# Redesigning a nanobody against POP5

The starting design is a 122-residue nanobody modelled against ribonuclease P/MRP protein subunit POP5 from Reduviidae, the assassin bugs. Every structure and outcome here is a computer prediction, not a laboratory measurement.

Target sequence: MVRFKNRYVAVEVKPEKSSKDFKKLSGKELSRQILCVVSRLHGEFGLAAVRHGFSVSYCNEITHIAIIRVRHGPHKIVTSSFPAITSLGNVQAKINTLYVGGTLHQCYKMILKHQKESLLKLLPSIKEEERLFFEEEFLNLGGFLTKKQRDK

Starting nanobody: QVQLVETGGGLVQAGGSLRLSCAASGNISDFIIMGWYRQAPGKQRELVAAIQSNGRTRYADSVQGRFTISRDNAKNAVYLQMNSLTPEDTAVYFCNAIRFDEDSPLEPVAYWGQGTQVTVSS

Predicted structure:
């Protein structure tokens, strides 16, 4: 039995214009657009290599942060296709890779660490117990993750 | 740009009450956290009270039970009711609000008011 290694690609989707029309990031639409562009750039063989094990494992509709699961190796086909993605639905947007990890948990920890560090720069007098109160709001990124998962 | 304007400060006798108001130029429903900080002469700025978008609140130990933070989305304002005031509450009080940056959603952005003086006399 072969164990398949995955990669988890944390991405940021940025609208090219400050349009309020791009208010919610759809994981289904993101998935469809990525696979469409992979098919266009790499043909059926590239698409087949990527499609197996491909999913959008986390998608925050408000922050526009998503995590894409893909097999190790084929993940490079996905990330190399991002520059060719210029829209999602009716809105011009681009996809930036933030981090590539071996687990979803590693990507989640990277996001939390970044937001925690940014918060500490803004509010340098925060005590530990106050920090947890502020982090609760940051961790409630569209209700995707449970509190137990965030604490790990 | 978001502007925060504090009102309601002033001079009050020990044991008295004051209500601070913070009016925002933007829609406060866009902020994930709003709160009040204070800074007494020669001291560091400290958190007094904070309120999350879902209404959950947090208070400094020194003000617990005496101060109440609330928000009113319809009036686009945050309030701090301060009761049983003591001279140790004398400080400049600052309104604060936090949201995610529109262009960098991993980056929180904080907005601060100019502050309002609260002086509690014996």

Residues are numbered sequentially along each chain, without an antibody numbering scheme. The binder sits mainly against two helical stretches of the target. Its CDR1, CDR2 and nearby framework cover the stretch from Glu129 to Phe138, where phenylalanines lie among glutamates. Its CDR3 follows the stretch from His114 to Leu123 and reaches across to neighboring strands. Each trial starts from the best design so far and is judged against it.

Trial 1. The first replacement is phenylalanine in place of Arg58, a CDR2 residue that forms a salt bridge with target Glu129 and rests against target Phe133. Following this change, the binder is predicted to bind more weakly. The variant has no reliable placement on the target, but a ring cannot form the salt bridge, which may explain the loss.

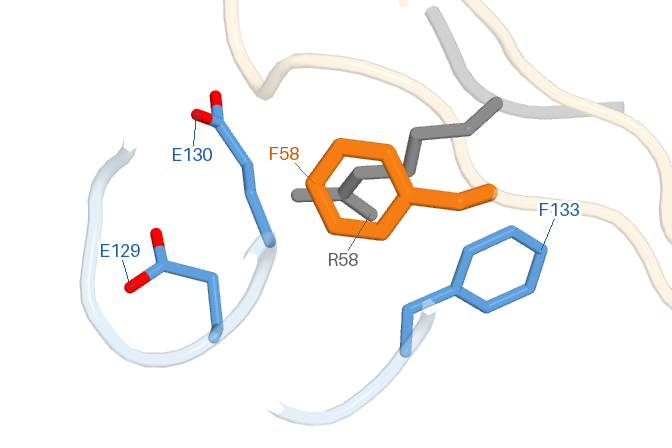
Phenylalanine in place of Arg58 near target Glu129 and Phe133, with the old side chain gray, the new one orange and target residues blue. The close-ups each come from a single predicted structure, whose polar contacts are dashed; the text goes by what most predictions agree on, which may be fewer bonds.

Trial 2. In CDR3, threonine goes in place of Leu106, which nestles among target Ile65, Leu98, His114 and Gln115. The threonine variant loses predicted affinity. Its position on the target is uncertain. Threonine is shorter and more polar, and probably fits this partly greasy site less well.

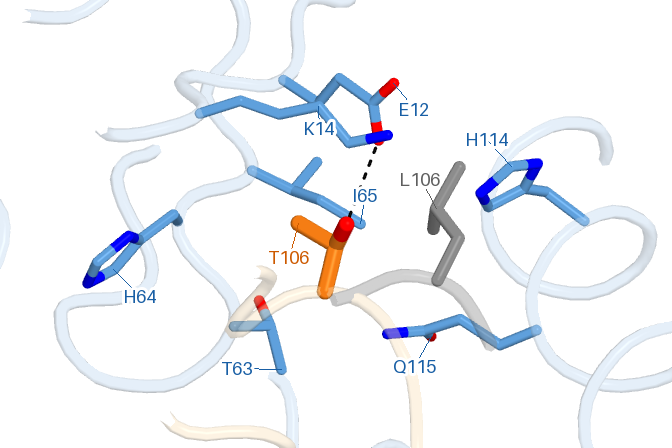
Threonine in place of Leu106, with target Ile65, His114 and Gln115.

Trial 3. CDR2 takes valine in place of Ile51, which has no consistent contact with the target, and serine in place of Asn54, which only grazes target Glu137. Were the binder to take on both, the predicted result would be a loss of binding. No dependable complex emerges, and such sparse starting contacts do not explain why.

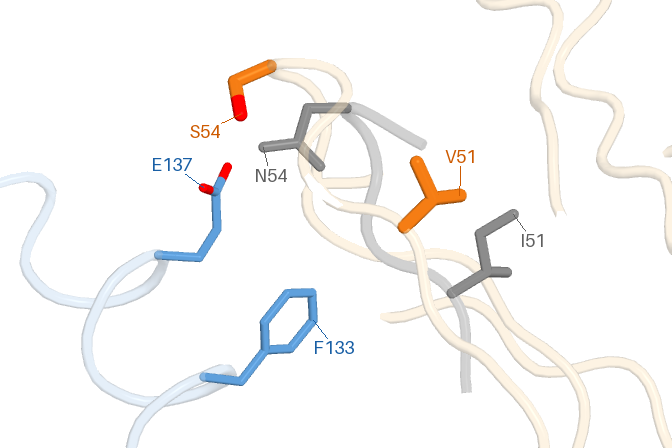
Valine in place of Ile51 and serine in place of Asn54, with target Phe133 and Glu137.

Trial 4. Next comes arginine in place of Asn54, at the same fringe position beside target Glu137. This replacement is expected to lower affinity. A positive charge near glutamate looks attractive, but the variant finds no settled binding arrangement, and the cause is unclear.

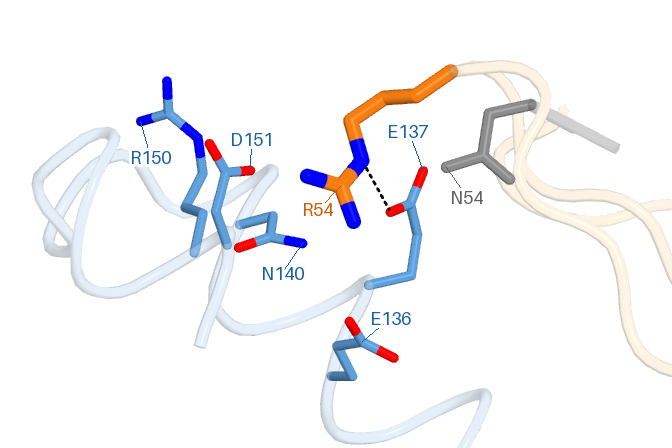
Arginine in place of Asn54, with target Glu136 and Glu137.

Trial 5. Tyrosine goes in place of Arg58, the partner of target Glu129 and Phe133. With it, the binder is predicted to bind more weakly. Its contacts cannot be read with confidence. Tyrosine can donate a hydrogen bond but, like phenylalanine, lacks the charge that presumably suits Glu129.

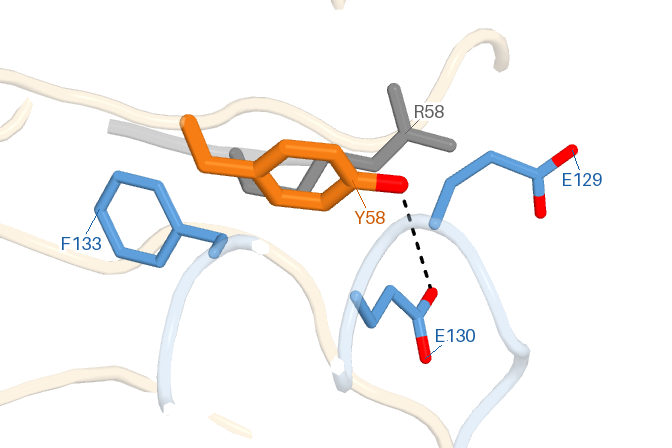
Tyrosine in place of Arg58, with target Glu129, Glu130 and Phe133.

Trial 6. This trial pairs tryptophan in place of Leu106, next to target Ile65, Leu98, His114 and Gln115, with proline in place of Glu107, which hydrogen-bonds to target His114 and Ser118. The double variant loses predicted affinity, and its placement is doubtful. Tryptophan may crowd the site, while proline gives up the side-chain hydrogen bonds and constrains the loop. Either could be responsible.

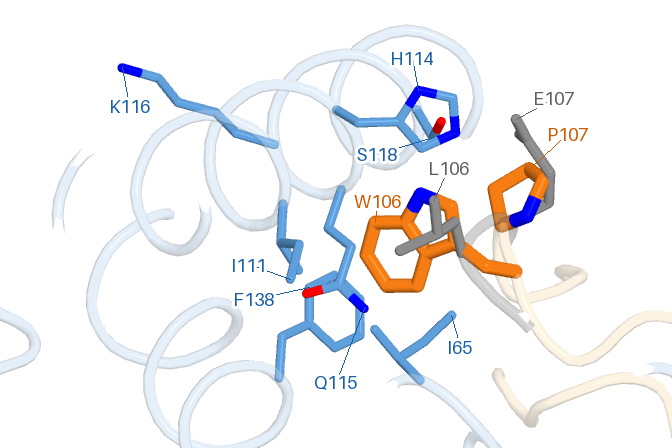
Tryptophan in place of Leu106 and proline in place of Glu107, laid onto the earlier design's pose beside target Ile65, His114 and Ser118.

Trial 7. Lysine goes in place of Arg58, which bridges to target Glu129, and valine in place of Leu106, by target Ile65 and Leu98. Were the binder to adopt both, the computed result would be weaker binding. Neither new residue has trustworthy contacts. The pair preserves charge and greasiness but shortens both side chains, so reach may matter at one or both sites.

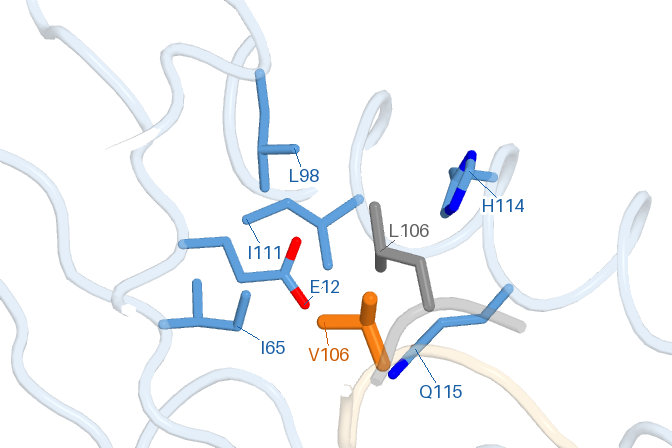
Valine in place of Leu106, with target Ile65, Leu98, His114 and Gln115.

Trial 8. Here CDR3 takes tyrosine in place of Pro108, which lies against target Ser118, Leu122 and Phe138. The replacement is expected to lower affinity. The model cannot place this variant securely, perhaps because a large, rigid ring is hard to fit between the two target helices.

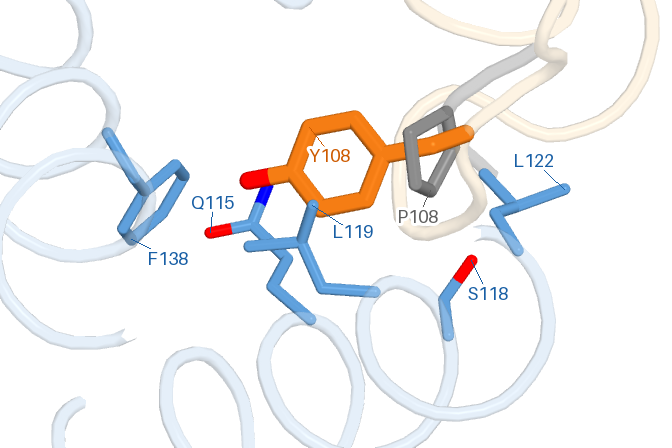
Tyrosine in place of Pro108, with target Ser118, Leu122 and Phe138.

Trial 9. Tryptophan goes in place of Phe100, which contacts target Thr63 and Phe138, and glycine in place of Ser104, which brushes target Glu12 and Lys14. Following these CDR3 changes, the binder is predicted to bind more weakly. Its orientation is unresolved. The larger ring or a looser loop could be the cause.

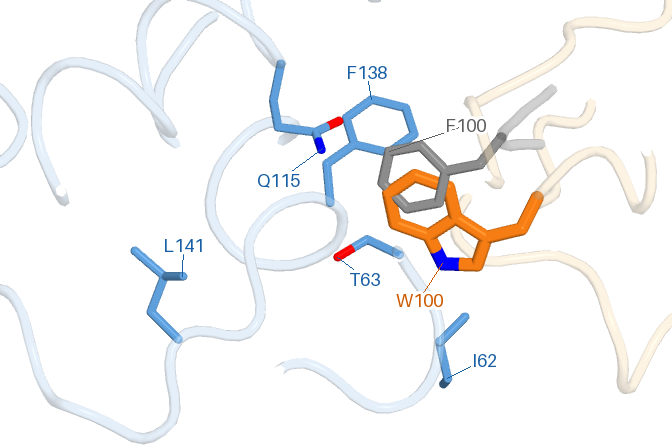
Tryptophan in place of Phe100, with target Thr63, Gln115 and Phe138.

Trial 10. In CDR1, phenylalanine goes in place of Ile33, which sits against target Phe134 and Glu137. This variant loses predicted affinity. No convincing complex forms in the model, possibly because the ring needs more room than this helix face allows.

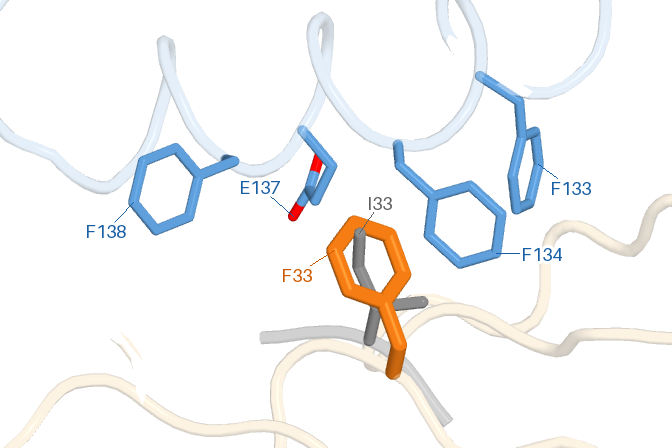
Phenylalanine in place of Ile33, with target Phe133, Phe134 and Glu137.

Trial 11. The replacement is leucine in place of Pro108, the neighbor of target Ser118, Leu122 and Phe138. Were the binder to take it on, the predicted result would be a large improvement in binding, and it is carried forward. Leu108 touches Ser118, Leu119 and Phe138, and its backbone hydrogen-bonds to Ser118. Unlike proline, leucine has a backbone NH to donate, and its flexible, greasy side chain probably fits where tyrosine's does not. Elsewhere, binder Ala50 meets target Phe134, and binder Gln52 and Ser53 gain hydrogen bonds to target Glu136 and Glu137, although binder Ile98 loses touch with target Leu123.

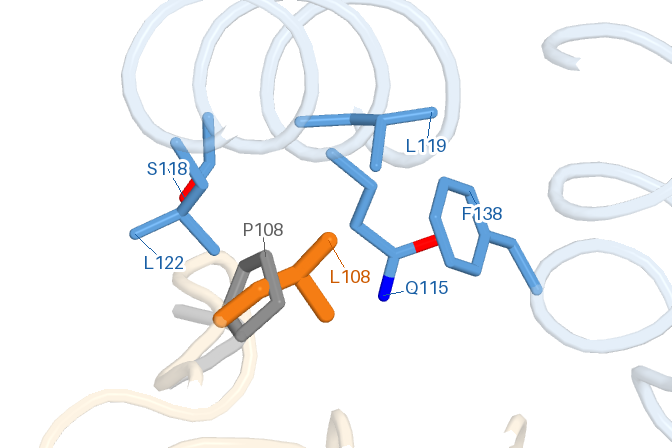
Leucine in place of Pro108, with target Ser118, Leu119 and Phe138.

Trial 12. On the Leu108 design, tyrosine goes in place of Phe100, which now contacts target Thr63, Gln115 and Phe138. The replacement is expected to lower affinity. Tyr100 lies against target Ile62 and Thr63 and hydrogen-bonds to the backbone of Glu137, but leaves Gln115 and Phe138. Despite some added contacts elsewhere, backbone hydrogen bonds from binder Ser53 to target Glu137 and binder Asp103 to target Lys14 disappear. The hydroxyl seems to shift the ring out of a better seat.

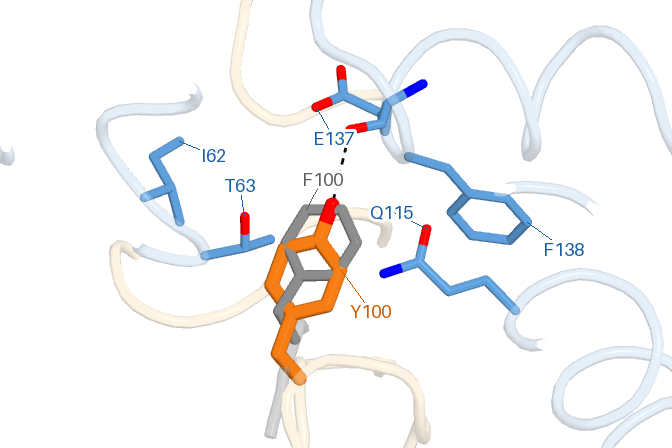
Tyrosine in place of Phe100, with target Ile62, Thr63, Glu137 and Phe138.

Trial 13. CDR3 takes tyrosine in place of Glu102, which hydrogen-bonds to target Ser19, and glutamine in place of Glu107, which by now only skims target Ser118. Following both changes, the binder is predicted to bind more strongly, and this becomes the best design so far. Gln107 hydrogen-bonds to Ser118, while Tyr102 makes no lasting contact. The new bond may help, as may shedding two negative charges near a glutamate-rich site, but neither replacement can be credited alone.

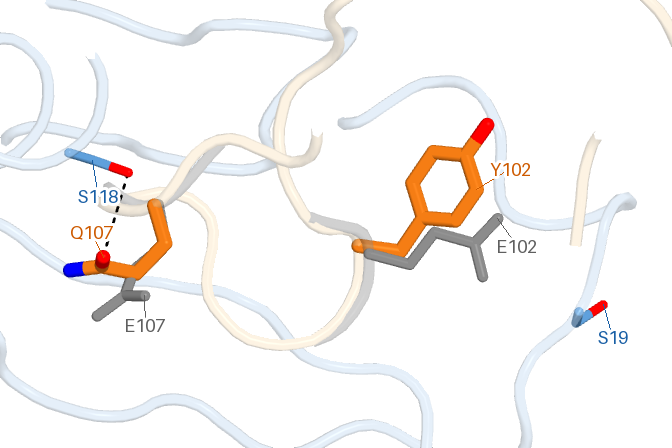
Tyrosine in place of Glu102 and glutamine in place of Glu107, with target Ser19 and Ser118.

Trial 14. With Tyr102, Gln107 and Leu108 retained, serine goes in place of Arg58, still paired with target Glu129 and resting on Phe133. The serine variant loses predicted affinity. Ser58 keeps the Phe133 contact but not the salt bridge, and binder Ile32 parts from target Glu137. Together with the ring replacements here, this suggests that the charge pair matters.

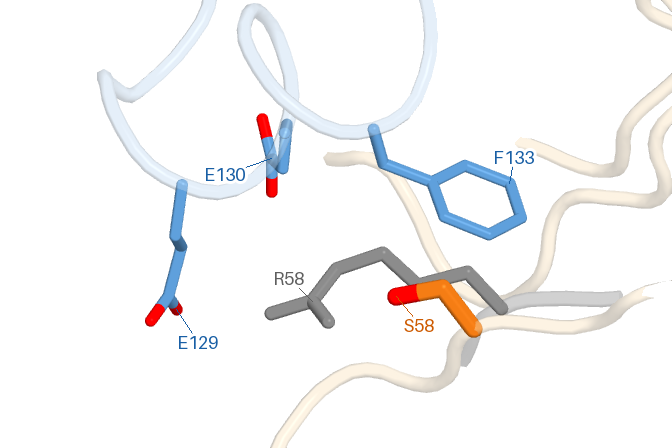
Serine in place of Arg58, with target Glu129 and Phe133.

Trial 15. Valine goes in place of Leu108, which touches target Ser118, Leu119 and Phe138 and bonds to Ser118 through its backbone. Were the binder to make this change, the predicted result would be a large loss of binding. Yet Val108 keeps all those contacts and adds target Leu122, while binder Gln107 also settles against Ser118. The contacts do not explain the drop, though valine's shorter shape may fill the space less well.

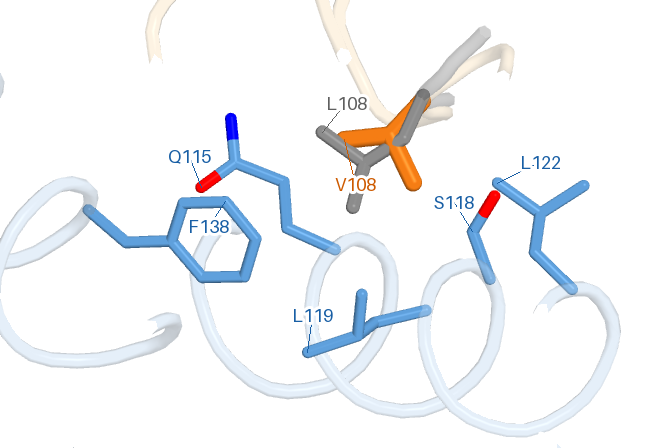
Valine in place of Leu108, with target Ser118, Leu119, Leu122 and Phe138.

Trial 16. Next is tyrosine in place of Leu106, which in the best design so far lies against target Met110, Ile111 and His114. This replacement is expected to lower affinity sharply. The variant has no credible docked position. Smaller and larger residues have both fared worse here, alone or in pairs, suggesting a site that suits leucine's size and shape.

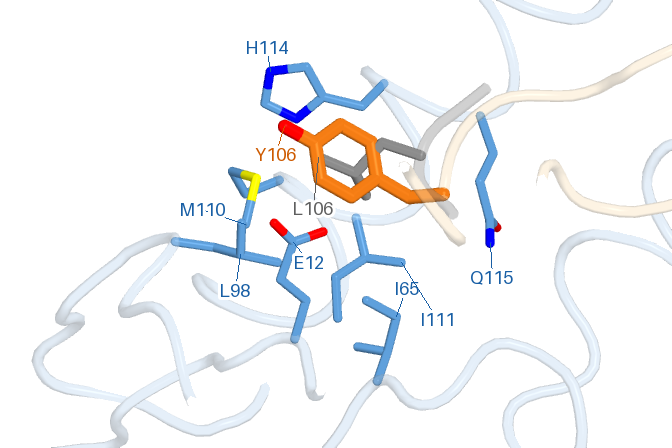
Tyrosine in place of Leu106, with target Met110, Ile111 and His114.

Trial 17. Tyrosine goes in place of Gln107, which hydrogen-bonds to target Ser118. With this change, the binder is predicted to bind much more weakly. Tyr107 leans on target His114 and Ser118 without that bond, and binder Ile32 loses contact with target Glu137. A flexible polar side chain appears to serve better here than a ring.

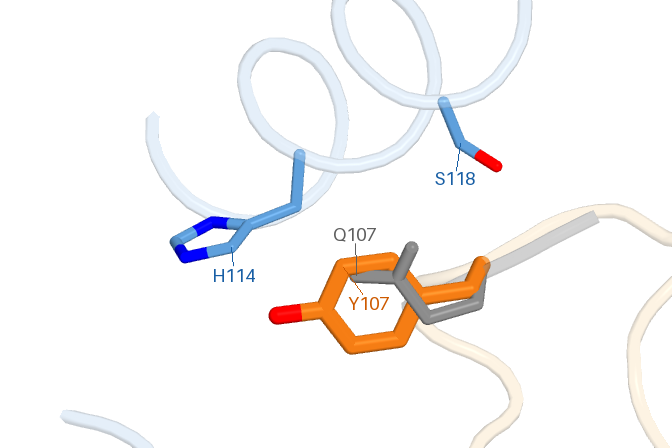
Tyrosine in place of Gln107, with target His114 and Ser118.

Trial 18. Glutamine goes in place of Pro105, which touches target Glu12, Thr63 and Ile65 and makes a backbone hydrogen bond to Gln115. With it comes phenylalanine in place of Leu108, beside target Ser118, Leu119 and Phe138. The double variant loses a great deal of predicted affinity, and where it sits is uncertain. Removing proline may loosen the loop, and phenylalanine may fit poorly, as tyrosine seemed to, but the effects cannot be separated.

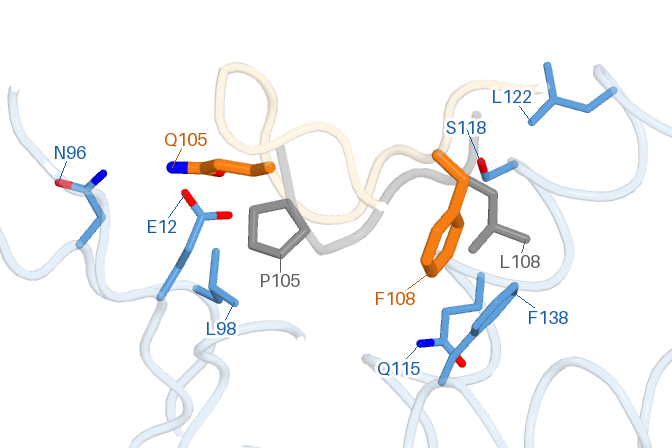
Glutamine in place of Pro105 and phenylalanine in place of Leu108, with target Glu12, Gln115, Ser118 and Phe138.

The best design overall comes from trial 13, with tyrosine in place of Glu102, glutamine in place of Glu107 and leucine in place of Pro108. It is predicted to bind far better than the starting design, and its interface is modelled with confidence.

Final nanobody: QVQLVETGGGLVQAGGSLRLSCAASGNISDFIIMGWYRQAPGKQRELVAAIQSNGRTRYADSVQGRFTISRDNAKNAVYLQMNSLTPEDTAVYFCNAIRFDYDSPLQLVAYWGQGTQVTVSS

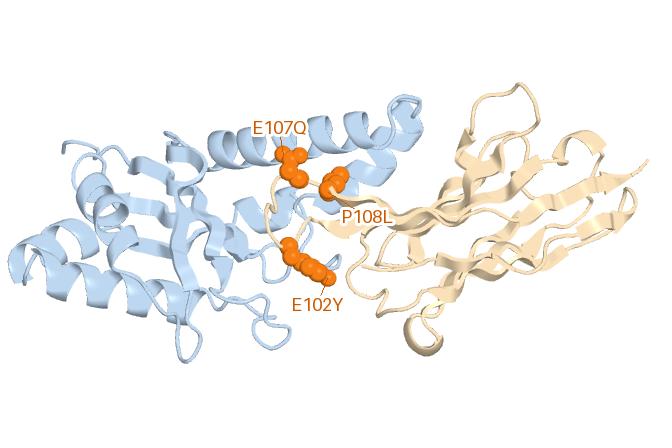
The whole final complex, with the target pale blue, the binder pale orange and the side chains that differ from the start as orange spheres.

The predictions favor a binder whose CDR3 brings well-fitted hydrophobic side chains to this target. The clearest preference is leucine at binder position 108, against target Leu119 and Phe138, with its backbone bonded to Ser118. Leucine is also favored at 106, by target Met110, Ile111 and His114, and phenylalanine at 100, by target Thr63 and Phe138. Between the leucines, the preferred design has glutamine at 107 bonding to target Ser118, a change tested only together with tyrosine at 102.

On the other helix, the predictions favor keeping binder Ile33 against target Phe134 and binder Arg58 paired with target Glu129. Binder Gln52, Ser53 and Arg56 supply polar partners for target Glu136 and Glu137, though these positions were never varied. The changes to avoid are aromatic rings at binder positions 33, 58 and 106 to 108, shorter side chains at either CDR3 leucine, a hydroxyl on Phe100, and loss of the positive charge at 58.